User: The target is the phosphocarrier protein HPr from Halanaerobiaceae.

Target sequence: MKHLQQQVVEIRNKTGIHARSASTLVQKANSFYSEISLVYEGKEADAKSILAVMSLGIDYGREVVVKAEGEDEEFAIKTLTEFINDLEDGE

Starting nanobody sequence: QVQLQESGGGLVQAGGSLRLSCAVSGISIRKLTIYWYRQAPGKQRELVAIIAKSGKLYYADSAKGRFTISRDNTKNTVYLQMDNLKPEDTAVYYCNAARSAYEYWGQGTQVTVSS

Structure prediction before any mutation:
């Protein structure tokens, strides 16, 4: 098993990842010891930084890569992927 | 007005068991992903176990083989069965629920494991 883990996730909710969803994602990322980043359209942001995540402008119909490296990297990937896949339209 | 209330914490000897409950009101737990976190004094809050809306289960390495998360849809309650408890499991345990980008927290229940 590689030390670095990553997973591609499609953004299916119309609002994408910003505002509340970015805040909740960042809060969940901060519960892990691993370094975690999001890669979006060639840009990479620290998933534990609200400003970095919001600056990516992750939008509907595109893909984001969730990357993690550290002792809990697999658990982090599964957790954040589950969260993103569970996003719904609306507030 | 979704509310989460944990219960079942207490003092237990090492090797013992406890079952924590997270009772949910205001929404069906079938619509929620439920997370169990814990936080020991002076330590970072850490995720222990997840039961996804789909029913998929995920565990931190520290919990695998000893902790089991489950839910009872008729009681709208999620459980964390903790077996073979160790002093290192001493912490306040919180349930957290997510519906899309919205999240809800319980107030926590103290688990203390004496050697």
């Amino acid at each position: 098993m590689k030390h670095l883990q990553q997973q591609v996730v499609e953004i299916r909710n119309k609002t994408g990842i910003h505002a509340r969803s970015a805040s909740t994602l960042v809060q969940k990322a901060n519960s892990f010891y691993s370094e975690i980043s999001l890669v979006y359209e060639g840009k990479e942001a620290d998933a534990k930084s609200i400003l970095a995540v919001m600056s990516l402008g992750i939008d509907y119909g595109r893909e984001v890569v969730v990357k993690a490296e550290g002792e809990d990297e697999e658990f982090a990937i599964k957790t954040l992927t589950e969260f993103i896949n569970d996003l719904e339209d609306g507030e | 007005q979704v509310q989460l209330q944990e219960s079942g914490g207490g003092l237990v000897q090492a090797g013992g068991s406890l079952r924590l409950s997270c009772a949910v009101s205001g929404i069906s737990i079938r619509k929620l992903t439920i997370y169990w976190y814990r936080q020991a004094p002076g330590k970072q809050r850490e995720l222990v176990a997840i039961i996804a809306k789909s029913g998929k289960l995920y565990y931190a390495d520290s919990a695998k083989g000893r902790f089991t998360i489950s839910r009872d849809n008729t009681k709208n309650t999620v459980y964390l069965q903790m077996d073979n408890l160790k002093p290192e499991d001493t912490a306040v345990y919180y349930c957290n629920a997510a519906r899309s980008a919205y999240e809800y927290w319980g107030q926590g229940t103290q688990v203390t494991v004496s050697s």

All structures and effects on binding here are computed predictions, not measurements.

Could changing the binder's Ala101 to Thr weaken the interaction with the target?

Model: Yes, it is predicted to weaken it. In CDR3, Ala101 rests against the target's Arg20 and Ser21, and its backbone hydrogen bonds to target Thr24. Threonine keeps only the Arg20 contact, suggesting that its branched side chain fits poorly. The starting design remains the template, the best design so far, on which each step builds.

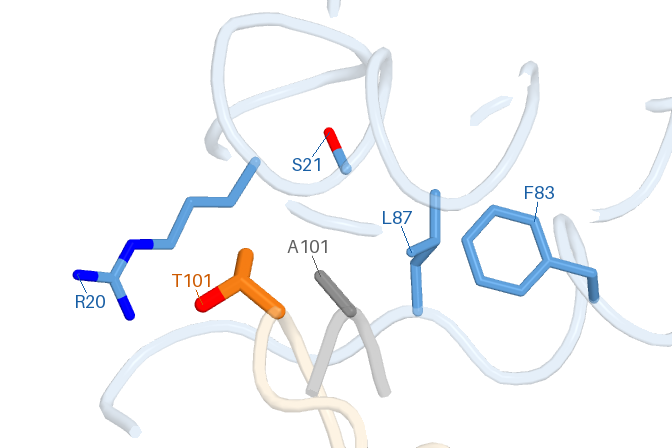
Ala101 to Thr, with the old side chain gray, the new one orange, and target Arg20, Ser21, Phe83 and Leu87 blue. In every panel, a dashed line is a polar contact in that particular model; only those that persist from model to model count as bonds in the text.

User: What does Ser54 to Thr do to the strength of the complex?

Model: Nothing notable is predicted. This CDR2 serine only grazes the target's Glu82, and threonine finds no steady partner, so little seems to be at stake. The template keeps serine.

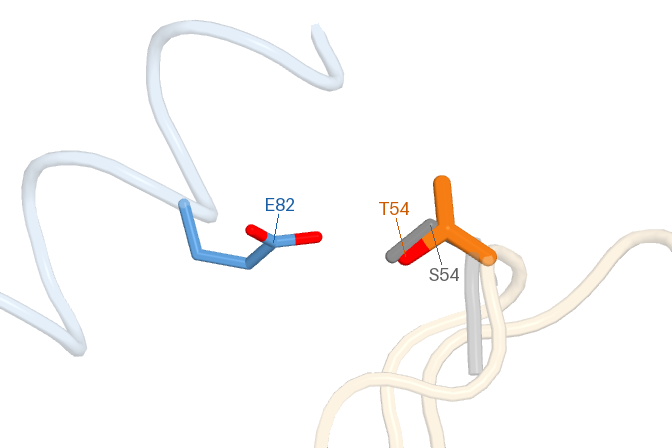
Ser54 to Thr, shown with target Glu82.

User: Estimate whether Ala101 to Leu improves, impairs, or maintains binding.

Model: It is expected to impair it. Leucine touches the target's Arg20 and Gly90, and its backbone bonds to Arg20, but alanine's contacts with target Ser21 and Thr24 disappear. The binder's Glu103 also loses its salt bridge to target Lys28. The loop probably shifts to accommodate the bulk, and the template is unchanged.

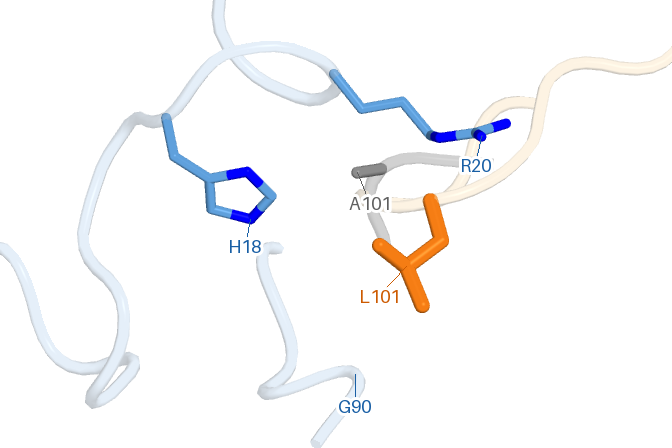
Ala101 to Leu with target His18, Arg20 and Gly90, the old binder overlaid on the new pose.

User: Could Ser100 to Asn weaken the interaction?

Model: Yes, the modelled interaction is weaker. Ser100 in CDR3 lies against the target's Leu87 and Glu88 and hydrogen bonds to the Glu88 backbone. Asparagine still touches Glu88 but loses that bond, perhaps because its longer side chain overshoots. The salt bridge from binder Lys53 to target Asp86 also goes. Serine stays.

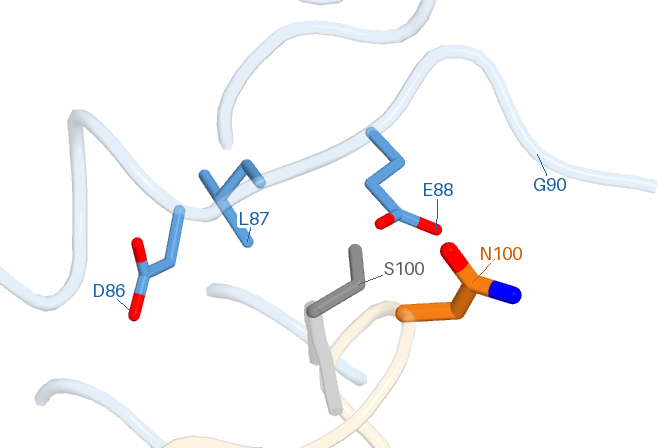
Ser100 to Asn, with target Asp86, Leu87, Glu88 and Gly90.

User: What does Asn96 to Arg do to the strength of the complex?

Model: It is predicted to weaken it greatly. Asn96 in CDR3 hydrogen bonds to the target's Lys28. The arginine variant cannot be placed reliably, so its contacts are unknown, but a long, positive side chain beside a lysine plausibly brings crowding and repulsion. The template keeps asparagine.

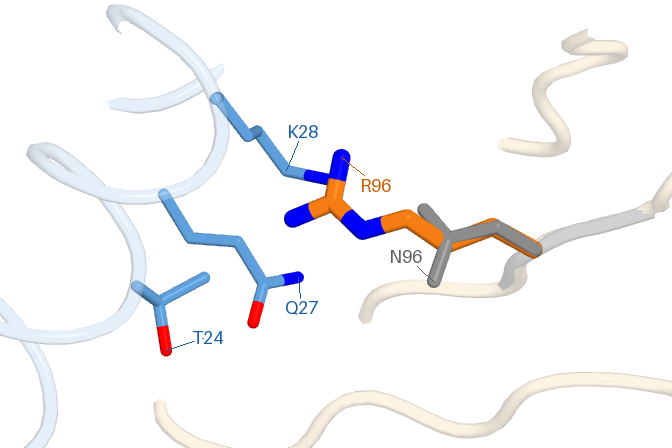
Asn96 to Arg, overlaid on the earlier design's pose, with target Thr24, Gln27 and Lys28.

User: Estimate whether Tyr35 to Phe improves, impairs, or maintains binding.

Model: It severely impairs predicted binding. Both rings at this CDR1 position lie against the target's Lys28, so the contacts do not explain the drop. The only chemical difference is the hydroxyl, which suggests that a polar group on the ring matters. Tyrosine stays.

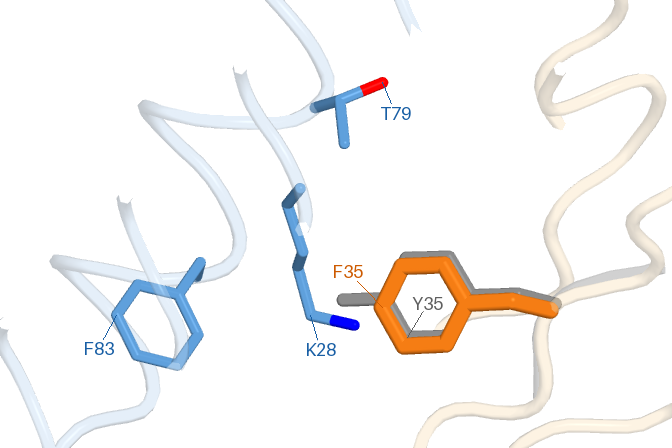
Tyr35 to Phe, with target Lys28, Thr79 and Phe83.

User: Could Tyr102 to Thr weaken the interaction?

Model: Unlikely; it is predicted to strengthen it. The CDR3 tyrosine leans on the target's Arg20 and Glu91 and bonds to the Glu91 backbone. Threonine exchanges these for a hydrogen bond to Arg20. A compact polar contact with a helix may be worth more than a hold on the target's presumably mobile chain end. This variant becomes the template.

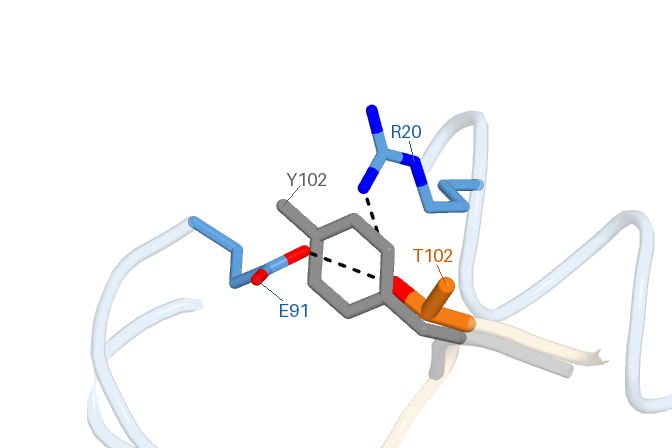
Tyr102 to Thr, with target Arg20 and Glu91.

User: What does Tyr35 to Asn do to the strength of the complex?

Model: It weakens the modelled complex sharply. Asparagine hardly reaches the target's Lys28, and the binder's Asn96 loses its hydrogen bond to that lysine. Polarity alone seems insufficient; the ring may help hold Lys28 in place for other partners. The substitution is dropped.

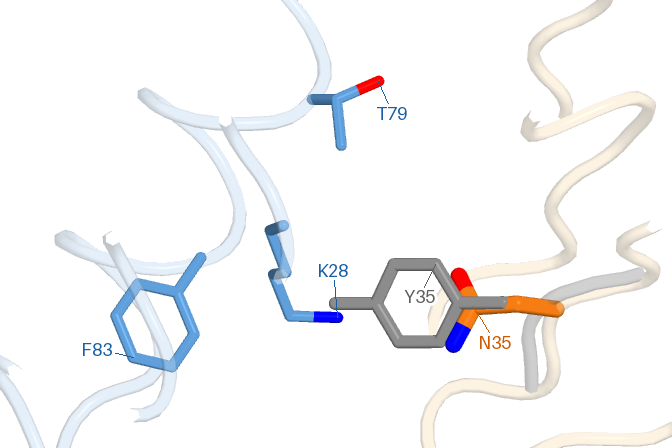
Tyr35 to Asn, with target Lys28, Thr79 and Phe83.

User: Estimate whether Ala101 to Trp improves, impairs, or maintains binding.

Model: It is expected to impair it greatly. Tryptophan reaches the target's Thr15, Arg20 and Glu91, bonding to the Glu91 backbone, but gives up Ser21 and Thr24. Far away in the framework, binder Gln44 and Glu46 lose contacts with target Phe32 and Tyr33, suggesting that the large ring displaces the whole binder. The template stands.

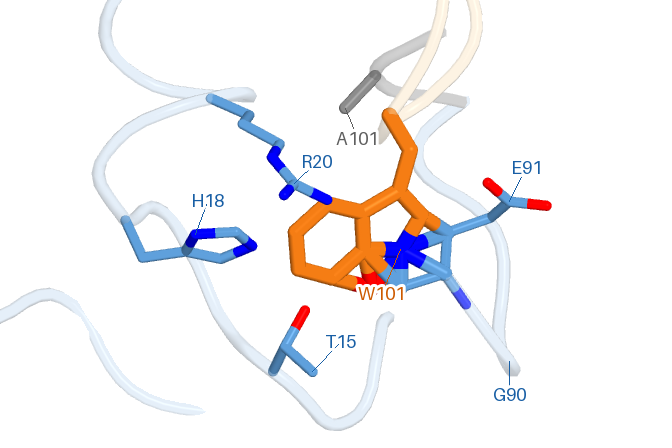
Ala101 to Trp with target Thr15, Arg20 and Glu91, the old binder overlaid on the new pose.

User: Could Ala52 to Leu weaken the interaction?

Model: Unlikely; the computed interaction is stronger. Ala52 in CDR2 only brushes the target's Glu82, whereas leucine settles against it. Glutamate has a nonpolar stretch below its charged tip, and the longer side chain probably fills a gap alongside it. Leu52 joins the template.

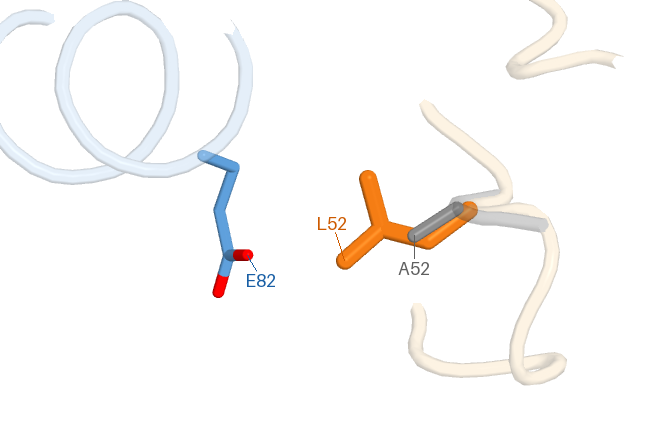
Ala52 to Leu, shown with target Glu82.

User: What does Ala98 to Val do to the strength of the complex?

Model: Nothing notable, by prediction. Ala98 in CDR3 scarcely meets the target's Lys28, while valine makes a hydrophobic contact with target Phe83. The binder's Tyr37 also gains a hydrogen bond to Lys28. These additions bring no clear benefit, so the template keeps alanine at this step.

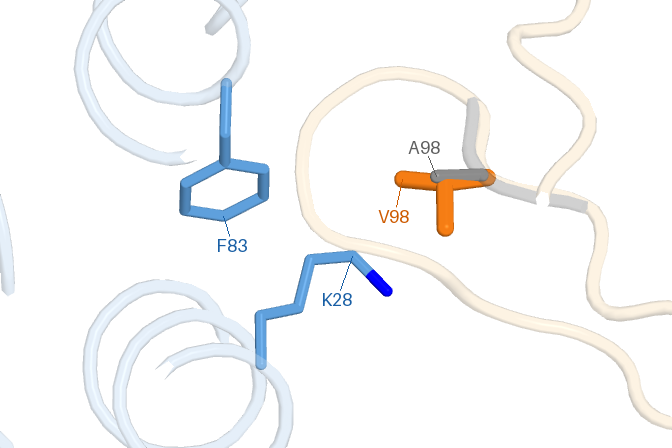
Ala98 to Val, with target Lys28 and Phe83.

User: Estimate whether Ala101 to Tyr improves, impairs, or maintains binding.

Model: A large impairment is predicted. Tyrosine hydrogen bonds to the target's Thr15 and touches its Arg20, Asp89 and Gly90, but Ser21 and Thr24 are lost again, as is the bond from binder Thr102 to target Arg20. Like the other larger residues tried here, it seems to keep the backbone from seating against the helix. Alanine stays.

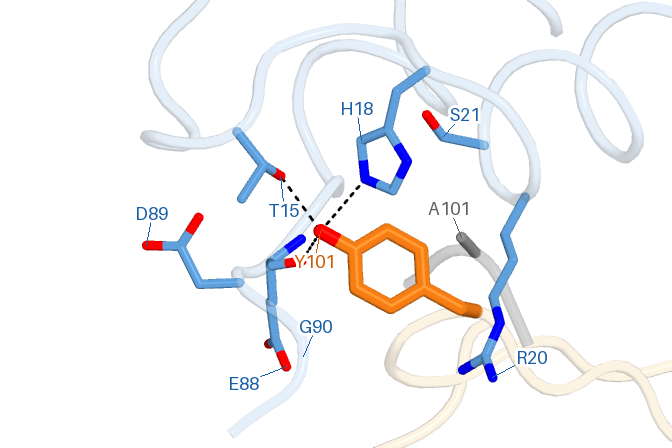
Ala101 to Tyr, with target Thr15, Arg20, Ser21, Asp89 and Gly90.

User: Could Thr33 to Asn, together with Ala98 to Val, weaken the interaction?

Model: Unlikely; the pair is expected to strengthen it. In CDR1, Thr33 only skims the target's Asp86, while asparagine hydrogen bonds to it. Val98 again meets target Phe83, and target Lys28 gains a bond with binder Tyr37 while losing its salt bridge with binder Glu103. Valine alone makes little difference on the same template, so Asn33 appears necessary for the gain, though it may need valine's help. Both enter the template.

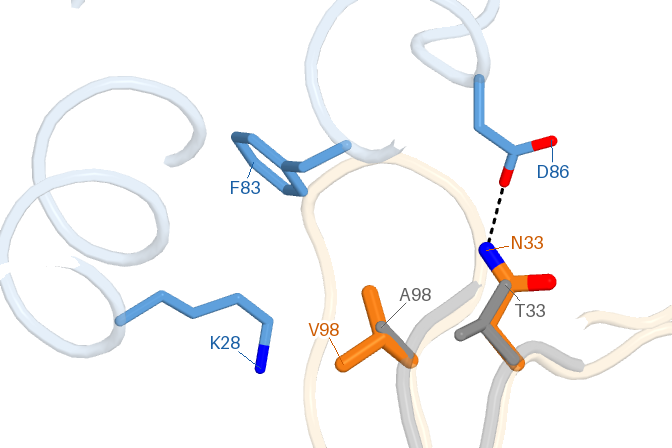
Thr33 to Asn and Ala98 to Val, with target Lys28, Phe83 and Asp86.

User: What do Tyr58 to Phe and Tyr59 to Phe together do to the strength of the complex?

Model: Nothing notable is predicted. In CDR2, Phe58 preserves the ring's contacts with the target's Phe75, Lys78 and Glu82, while either residue at 59 only grazes Phe75. Glu82 loses its hydrogen bond from binder Tyr58 and its salt bridge with binder Lys56, so ring packing seems to matter more here than those polar links. Both tyrosines stay.

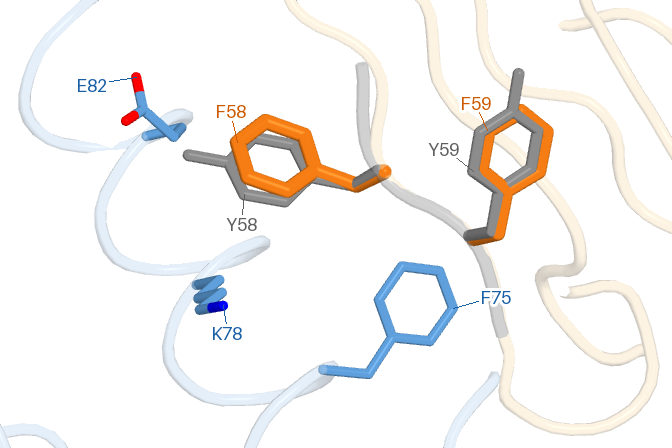
Tyr58 to Phe and Tyr59 to Phe, with target Phe75, Lys78 and Glu82.

User: Estimate whether Tyr35 to Asp with Ser100 to Ala improves, impairs, or maintains binding.

Model: The pair is expected to impair it severely. It removes both the ring that lies against the target's Lys28 and the hydroxyl that bonds to the backbone of target Glu88. No reliable arrangement of the complex emerges, and the blame cannot be divided between the substitutions. Neither is kept.

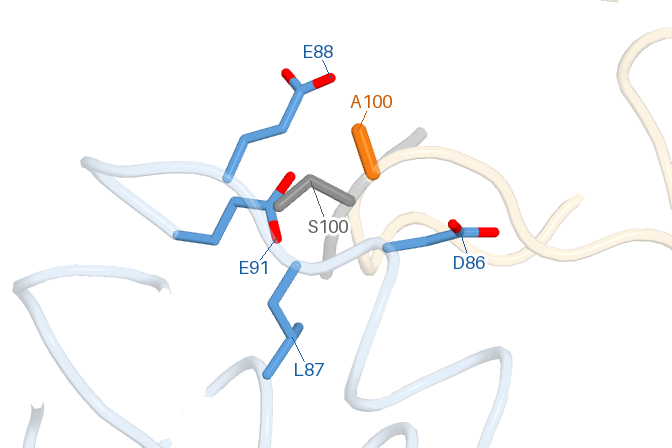
Ser100 to Ala, with target Asp86, Leu87, Glu88 and Glu91.

User: Could Tyr35 to Trp weaken the interaction?

Model: Unlikely; predicted binding stays similar. Tryptophan holds the contact with the target's Lys28 and extends to its Thr79 and Phe83, although binder Glu103 and Trp105 let go of target Gln27. Like tyrosine, it combines an aromatic ring with a hydrogen bond donor, which may be why it is tolerated where phenylalanine and asparagine are not. The template keeps tyrosine.

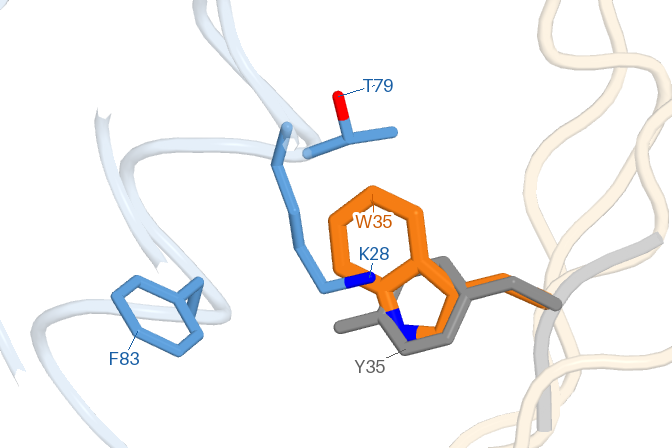
Tyr35 to Trp, with target Lys28, Thr79 and Phe83.

User: What does Ile50 to Val do to the strength of the complex?

Model: Its computed strength hardly changes. Ile50 in CDR2 touches the target's Phe75 and Thr79, and the shorter valine reaches only Phe75. A new backbone hydrogen bond between binder Leu47 and target Ser31 may offset the loss. Isoleucine stays.

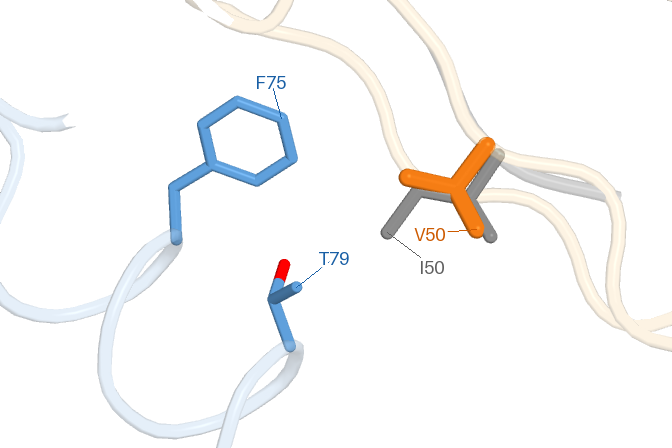
Ile50 to Val, with target Phe75 and Thr79.

User: Which design comes out best overall?

Model: The template carrying Thr33 to Asn, Ala52 to Leu, Ala98 to Val and Tyr102 to Thr, which is predicted to bind far better than the start and has a confidently modelled interface.

Its sequence is: QVQLQESGGGLVQAGGSLRLSCAVSGISIRKLNIYWYRQAPGKQRELVAIILKSGKLYYADSAKGRFTISRDNTKNTVYLQMDNLKPEDTAVYYCNAVRSATEYWGQGTQVTVSS

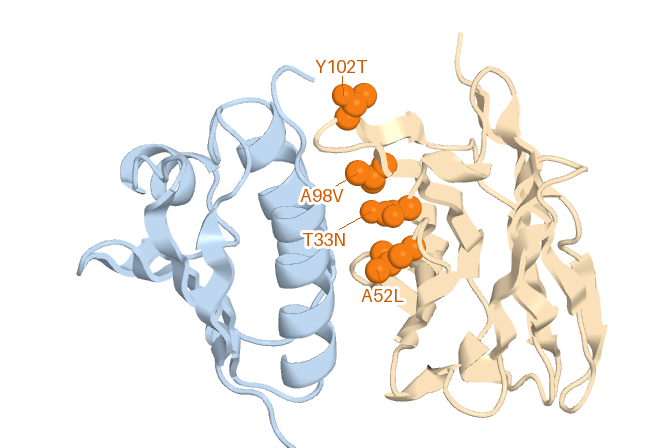
The final complex, with the target pale blue, the binder pale orange, and side chains that differ from the start as orange spheres.

User: What does this target want from a binder?

Model: Around the target's Lys28, the predictions favor an aromatic ring with a polar group at binder position 35, either tyrosine or tryptophan, and a compact, neutral asparagine at 96. Further along CDR3 they favor small side chains: Ser100 for the backbone of target Glu88, Ala101 to sit close to target Ser21 and Thr24, and Thr102 to bond with target Arg20.

Along the target helix running from Phe75 to Asp86, they favor leucine at binder position 52 and Asn33 paired with Val98, and accept isoleucine or valine at 50 and tyrosine or phenylalanine at 58. The binder's Leu47 covers target Phe32, Phe75 and Thr79, and binder Lys53 and Arg99 form salt bridges in the target's acidic patch at Asp86 and Glu88, though no step tests these positions.

The predictions argue against enlarging the binder's Ala101, placing arginine at 96 or asparagine at 100, and stripping position 35 of either its ring or its polar group.